The site on this bacterial dimeric dUTPase poses a problem of mixed chemistry: its helices place aliphatic and aromatic side chains beside a cluster of acids and several basic groups. A binder has to cover nonpolar surface while accommodating charges that are costly to take out of water. The candidate here is a helical minibinder of 89 residues. Every structure and every effect on binding comes from computational prediction, and none is measured.

Target sequence: MDKFDELFDLQNALNKRIGVDTDNMSDEEKTKWVLNYTRAMQQEMSELIDSVPWKWWAKYQEFDEQNAKVEVVDLFHFVISLAQVLGMSPEDVHAAYTKKNKVNHDRQDSGYSKKDEDDSRHI

Starting binder: MTRDERIRRLRRWLRVALPHVADDAGLEYLVVVAVLDGRLRLDRDSARRLARALRHRARIAQDAEFREAFRELMRYVASRAGLEIDDDQ

Predicted structure:
């Protein structure tokens, strides 16, 4: 089992231990939890932003690097849970990622000849 | 560690459950976060709903440490709202 598979298993086990079950959702339930988890992720992104000195006009700010790293991990908890809501396995995520990554490289190498619409709409 | 700092650590630890708690309580997620951060006080009815949602999560949690974490959040919400929480009600 590679590390990516392990993260999905750990997240599923954690979620069940805290009483969260993302399995076998109806389309209505998937819609609801995609929206709810997205709102939670927006809050985590705000906490990550506040970990860095983003206020260029301010005299004193700290870069809380440790908290920023914690917030990145917190986002992984929600992204993986969201993938599980959508019924994605770690293999599904990997396959979709590598397919899209290859399409982007091919376009850059060939210049702007033509766009393949199937690549942008299907994973 | 202060009580507020303890509650923030528990919030972060249980984060994936908190959207479900908010949904159970009929509250926005950001409202639940603000309450647990000590930045907002709820009206009595909303605080009761939130405390009951946290109690429900404590009941269904699989281990003692998660059950106690949810109970600690529940007691914090009730204390801030001046509620007497009856775990059997």
């Amino acid at each position: 089992m590679d590390k990516f598979d392990e993260l999905f298993d750990l997240q599923n086990a954690l979620n069940k231990r805290i009483g969260v079950d993302t399995d076998n959702m109806s389309d209505e339930e998937k819609t609801k939890w995609v929206l709810n988890y997205t709102r939670a992720m927006q809050q985590e992104m705000s906490e990550l932003i506040d970990s860095v000195p983003w206020k260029w006009w301010a005299k004193y700010q700290e870069f809380d690097e440790q908290n920023a790293k914690v917030e990145v991990v917190d986002l992984f908890h929600f992204v993986i849970s969201l993938a599980q809501v959508l019924g994605m396995s770690p293999e599904d995520v990997h396959a979709a990622y590598t397919k899209k990554n290859k399409v982007n490289h091919d376009r850059q190498d060939s210049g702007y000849s033509k766009k393949d619409e199937d690549d942008s709409r299907h994973i | 560690m202060t009580r507020d700092e303890r509650i923030r650590r528990l919030r972060r630890w249980l984060r994936v459950a908190l959207p479900h708690v908010a949904d159970d309580a009929g509250l926005e997620y950001l409202v639940v976060v603000a309450v647990l951060d000590g930045r907002l006080r709820l009206d009595r009815d909303s605080a009761r709903r939130l405390a009951r949602a946290l109690r429900h999560r404590a009941r269904i949690a699989q281990d003692a440490e998660f059950r106690e974490a949810f109970r600690e959040l529940m007691r914090y919400v009730a204390s801030r709202a001046g509620l007497e929480i009856d775990d059997d009600q």

Each mutant is made from the best design so far and compared with it.

The first swap is H20I. The binder's H20, in helix 1, rests against target V20 and W33 and hydrogen-bonds to Y37. Were the binder to take on H20I, the predicted result would be weaker binding. The mutant cannot be placed reliably, but isoleucine has no way to keep that hydrogen bond, which may explain the loss.

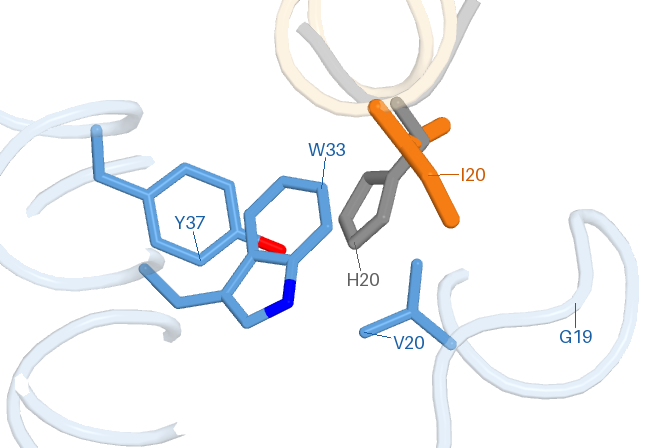
H20I near target G19, V20, W33 and Y37, with the old side chain gray, the new one orange and target residues blue. Only one of the repeated predictions is pictured each time, with dashes for its possible hydrogen bonds; the text goes by what most predictions agree on, which may be fewer bonds.

R57M replaces a helix 3 arginine that hydrogen-bonds to the backbone of target G19. This variant is predicted to engage the target far less strongly than the starting design does. Its placement is uncertain. Methionine lacks a side-chain donor for that backbone and apparently offers nothing in compensation.

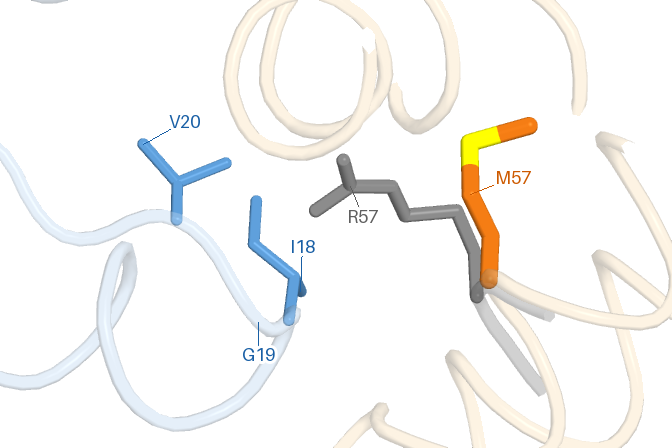
R57M laid onto the earlier design's pose, beside target I18, G19 and V20.

In R11Q/D23L/Q62K, the binder gives up R11, paired with target E47; D23, paired with target K32 and lying against W33; and Q62, which meets target R17 through packing and a backbone hydrogen bond. Owing to these swaps, the modelled complex weakens. No dependable arrangement emerges. Lost salt bridges are a plausible cause, though no single swap can be blamed.

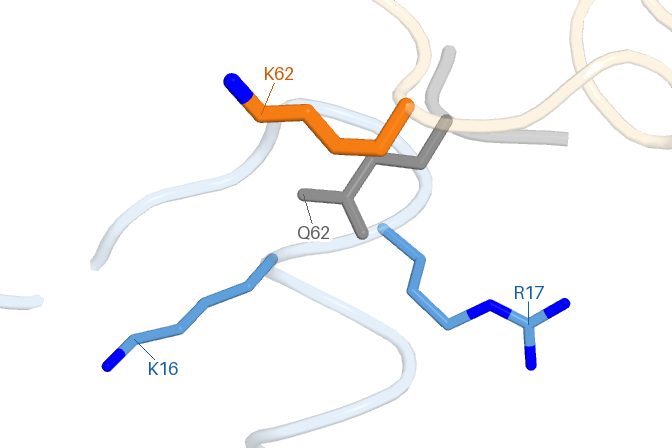
Q62K with target K16 and R17.

H20F puts a different ring in place of the histidine that touches target V20, W33 and Y37. Were the binder to adopt it, binding would be expected to decline. The geometry is again unresolved. Since isoleucine also falls short, histidine's polar nitrogens probably supply something that nonpolar bulk does not.

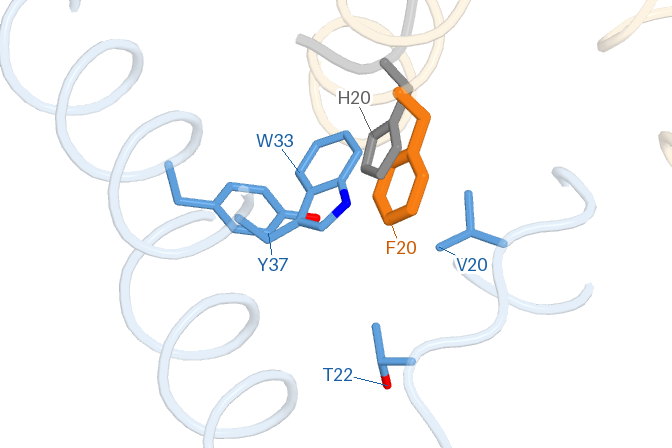
H20F among target V20, T22, W33 and Y37.

V16I enlarges a helix 1 valine that sits against target Y37 and F78. The variant is computed to bind about as strongly as the starting design, which is retained. Isoleucine keeps target F78 and trades Y37 for I18, seemingly an even exchange.

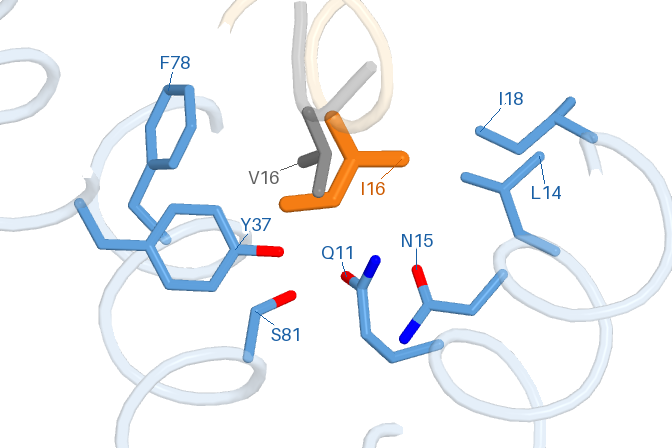
V16I with target L14, I18, Y37 and F78 among its neighbours.

L30S changes a helix 2 leucine that leans on target Q43. With this swap, the predicted complex strengthens greatly, and the mutant becomes the best design so far. Serine only grazes Q43, but binder Y29 now hydrogen-bonds to target E44, and binder V33 settles against Q43. Removing bulk beside a polar residue may let the helix seat better.

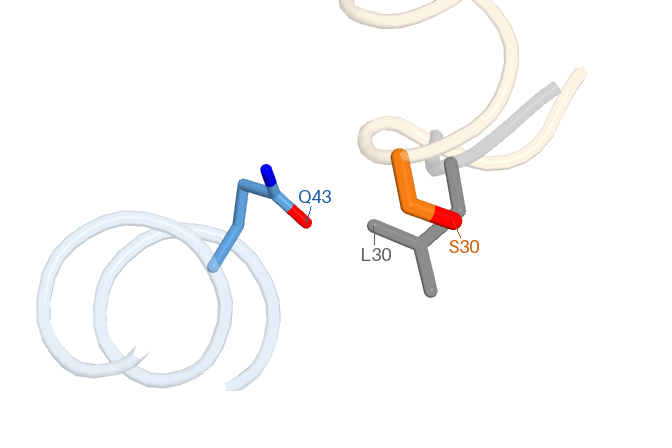
L30S beside target Q43.

R15V removes a helix 1 arginine that forms salt bridges with target E44, E47 and D74 and also lies against F78. The predicted result is an improvement in binding, and R15V is carried forward with L30S. Valine fits against target D74 and F78. Perhaps the salt bridges do not repay the cost of desolvating and immobilizing arginine, whereas a compact side chain covers F78 cheaply.

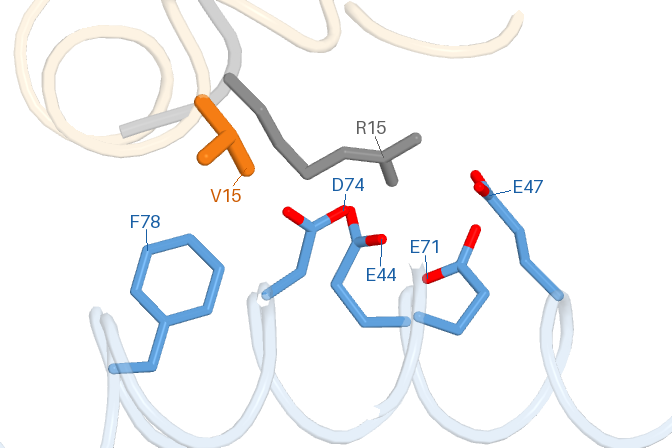
R15V among target E44, E47, E71, D74 and F78.

V33S puts a hydroxyl where a helix 2 valine meets target Q43. In the model, this variant engages the target about as strongly as the best design so far, and it is not kept. Serine stays on Q43 and hydrogen-bonds to target E47, while binder R11 gains a salt bridge to target E44. These bonds may merely replace ones made with water.

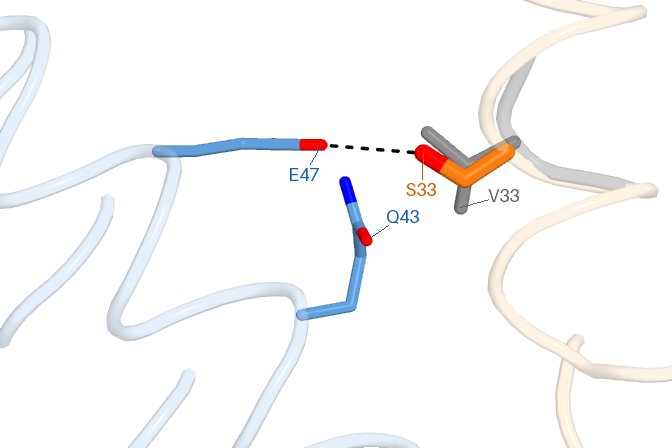
V33S with target Q43 and E47.

D23N neutralizes the helix 1 aspartate that pairs with target K32 and rests on W33. Owing to D23N, the computed complex weakens. Asparagine preserves the W33 contact but loses the salt bridge. Because the shapes are so similar, the charge is probably what matters.

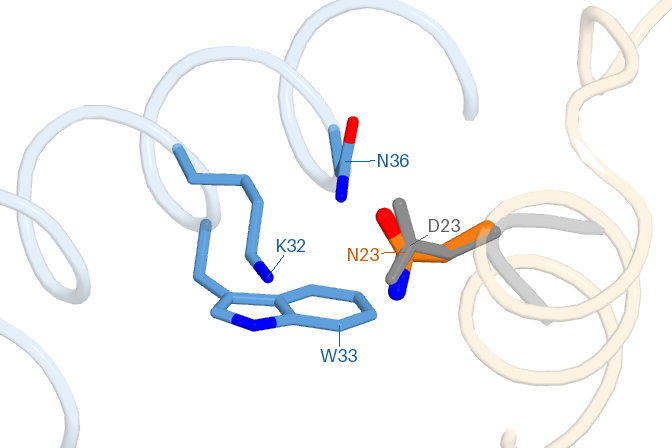
D23N near target K32, W33 and N36.

F66V shrinks a helix 4 phenylalanine that spans target L14, R17 and I18. Were the binder to take on F66V, the expected result would be reduced binding. Valine still meets R17 and I18 but misses L14, and packing is also lost between binder V33 and target Q43 and between binder Q62 and target R17. The ring's reach likely helps steady the wider interface.

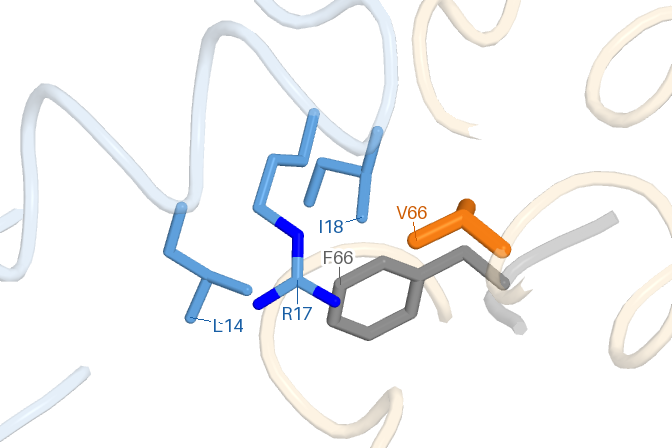
F66V against target L14, R17 and I18.

P19R/D23N/F66N alters the helix 1 proline lying on target Y37 and F78, the aspartate paired with target K32, and the ring covering target L14, R17 and I18. This variant is predicted to bind far less strongly than the best design so far. It has no trustworthy docked position. D23N is already unfavorable alone, and placing polar groups against nonpolar patches probably adds to the damage.

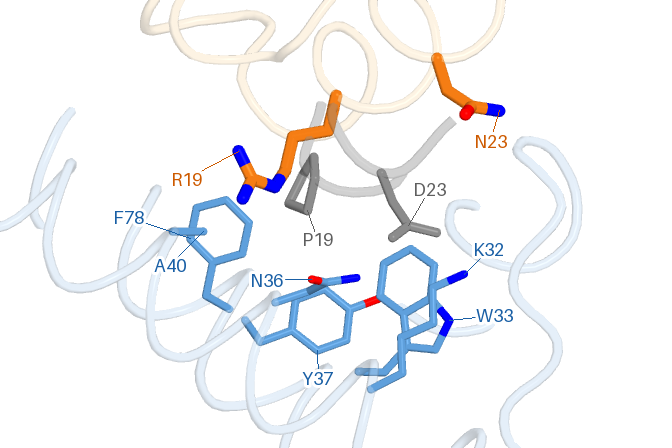
P19R and D23N with target K32, W33, N36, Y37, A40 and F78.

R12T shortens a helix 1 arginine that hydrogen-bonds to target N67 and pairs with E71 and D74. After this swap, the modelled complex holds about as well as before, so R12 stays. Threonine only brushes target V70 and D74, while binder R11 picks up a salt bridge to target E44. Either that compensates, or the R12 pairings contribute little overall.

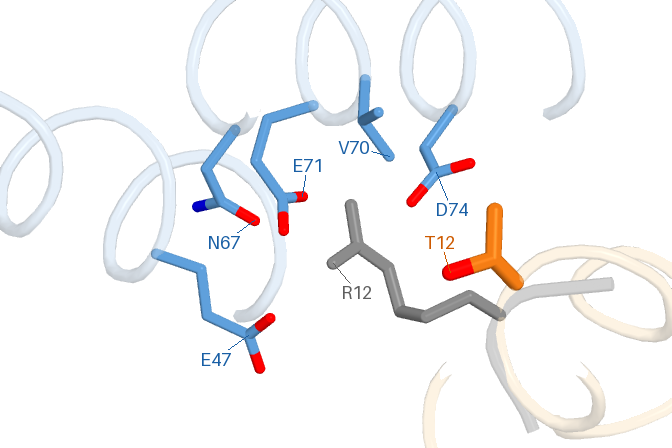
R12T near target E47, N67, V70, E71 and D74.

V16F/Y29I/R57Y spans three helices. At this stage binder V16 touches target L14, I18 and H77; binder Y29 lies on target A40, Q43 and F78 and hydrogen-bonds to E44; and binder R57 bonds to the target G19 backbone. Taking on these swaps brings a predicted improvement in binding, and all three are carried forward.

F16 now presses on target L14 and I18, I29 on target R39 and A40, and Y57 on target I18. Binder V15, P19 and D23 gain contacts with target E44, A40 and N36, respectively. Binder A17 leaves target I18, binder I60 leaves target G19, and binder D37 is no longer close to the like charge of target E47. Better nonpolar packing and less repulsion could both contribute, but the swaps cannot be credited separately.

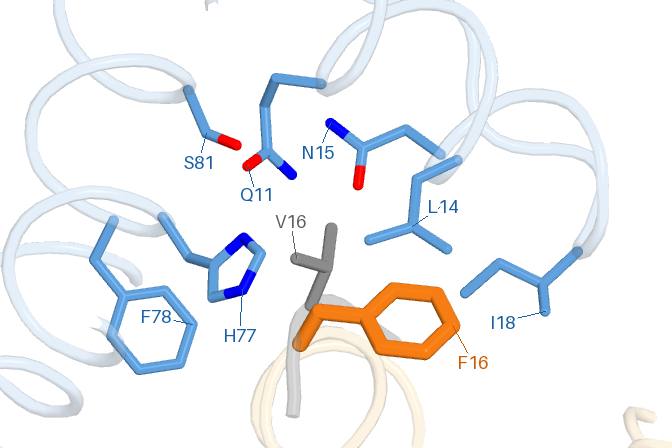
V16F with target L14, I18, H77 and F78 among its neighbours.

V15Y/F16M/Q62Y replaces the valine on target E44, D74 and F78, the phenylalanine on target L14 and I18, and the loop glutamine bonded to the backbone of target K16 and R17. The variant is computed to engage the target far less strongly than the best design so far. Y15 meets target D74 and H77, M16 meets target L14, H77 and F78, and Y62 rests on target R17 without the hydrogen bonds. Binder D23, D63 and F66 also lose their respective links to target N36, R17 and L14. Such scattered losses suggest that the new side chains together shift the binder's seating.

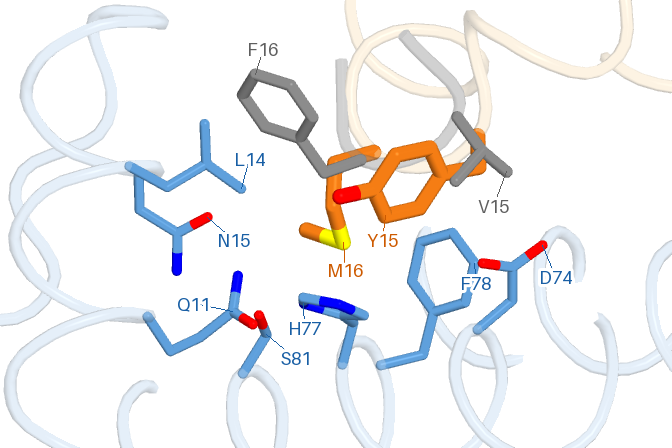
F16M and V15Y near target L14, D74, H77 and F78.

R11M/A61S/D63H changes the arginine paired with target E47, a loop alanine that skims target R17 and I18, and a loop aspartate paired with R17. Owing to these swaps, the predicted complex weakens sharply. M11 finds no lasting partner, S61 remains peripheral, and H63 hardly reaches R17. Binder V15 also loses target E44, and binder Q62 its bond to target K16. The missing salt bridges are the likeliest cause, though their shares are unknown.

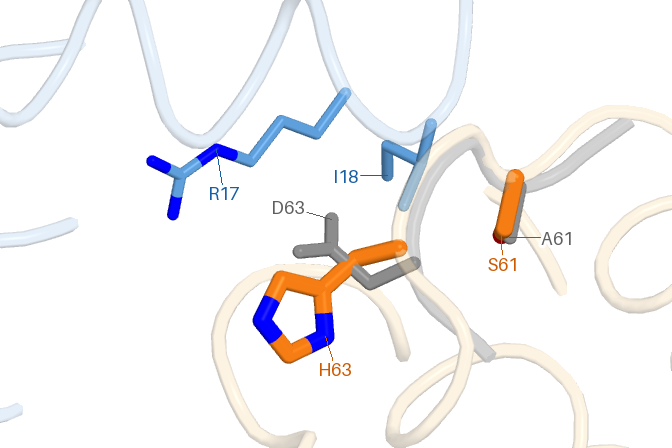
D63H and A61S beside target R17 and I18.

I29V trims the helix 2 isoleucine that contacts target R39 and A40. Were the binder to take on I29V, predicted binding would be essentially unchanged, so I29 remains. Valine reaches the same residues, suggesting that the extra carbon adds little.

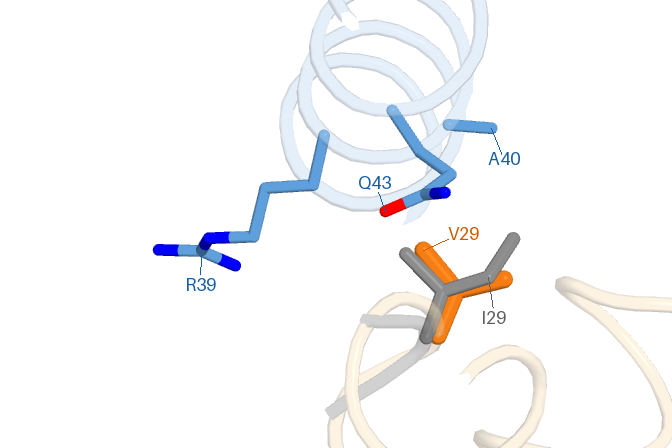
I29V with target R39, A40 and Q43.

H20K substitutes a flexible cation for the histidine nestled against target V20, W33 and Y37 and hydrogen-bonded to Y37. This variant is predicted to engage the target less strongly than the best design so far. Lysine runs along target I18, G19, V20 and W33 but leaves Y37. Binder E28 gains a salt bridge to target R39 and binder D23 packs against target K32, while binder P19, I60 and Q62 lose contacts with target A40, I18 and K16, respectively. As with the other swaps here, losing the Y37 bond is a likely cost.

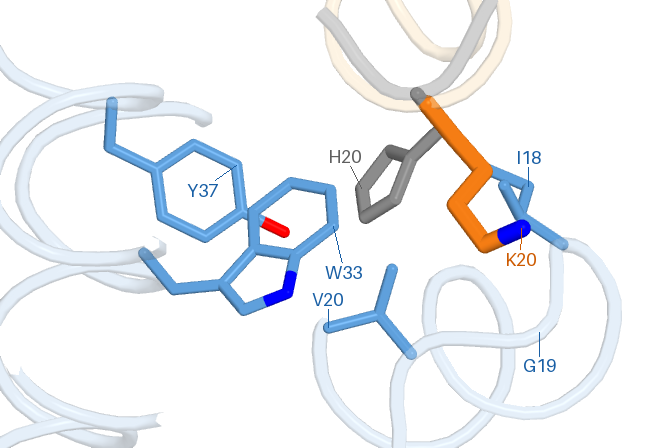
H20K among target I18, G19, V20, W33 and Y37.

The best design overall carries R15V/V16F/Y29I/L30S/R57Y. It is predicted to bind far better than the starting design, and its interface is modelled with confidence.

Final binder: MTRDERIRRLRRWLVFALPHVADDAGLEISVVVAVLDGRLRLDRDSARRLARALRHYARIAQDAEFREAFRELMRYVASRAGLEIDDDQ

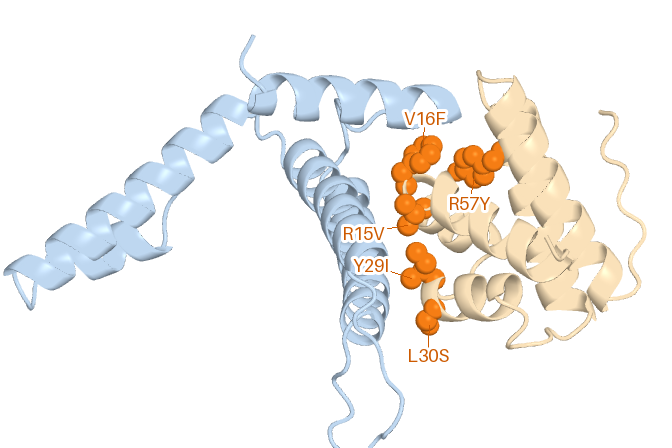
The final complex, with the target pale blue, the binder pale orange and side chains that differ from the start as orange spheres.

The predictions favor a binder that covers target L14 and I18 with large hydrophobic side chains. Phenylalanine does better than valine at binder position 66, and F16 and Y57, supported only as a set with I29, join I60 and F70 around this patch. Compact residues suit the neighbouring surface: valine at binder position 15 against target F78, isoleucine or valine at 29 against target A40, and especially serine at 30 beside target Q43. Binder P19 also lies on target Y37 and F78, though it is never varied alone.

Among polar contacts, the predictions favor histidine at binder position 20 for target Y37 and aspartate at 23 for target K32. Combined swaps suggest, less directly, keeping binder R11 opposite target E47, and binder Q62 and D63 along target K16 and R17. They argue against nonpolar residues or lysine at binder position 20, methionine at 57 and leucine at 30. They also caution against treating every bond to the target's acidic cluster as a gain, since arginine is dispensable at binder position 12 and is outperformed by valine at 15.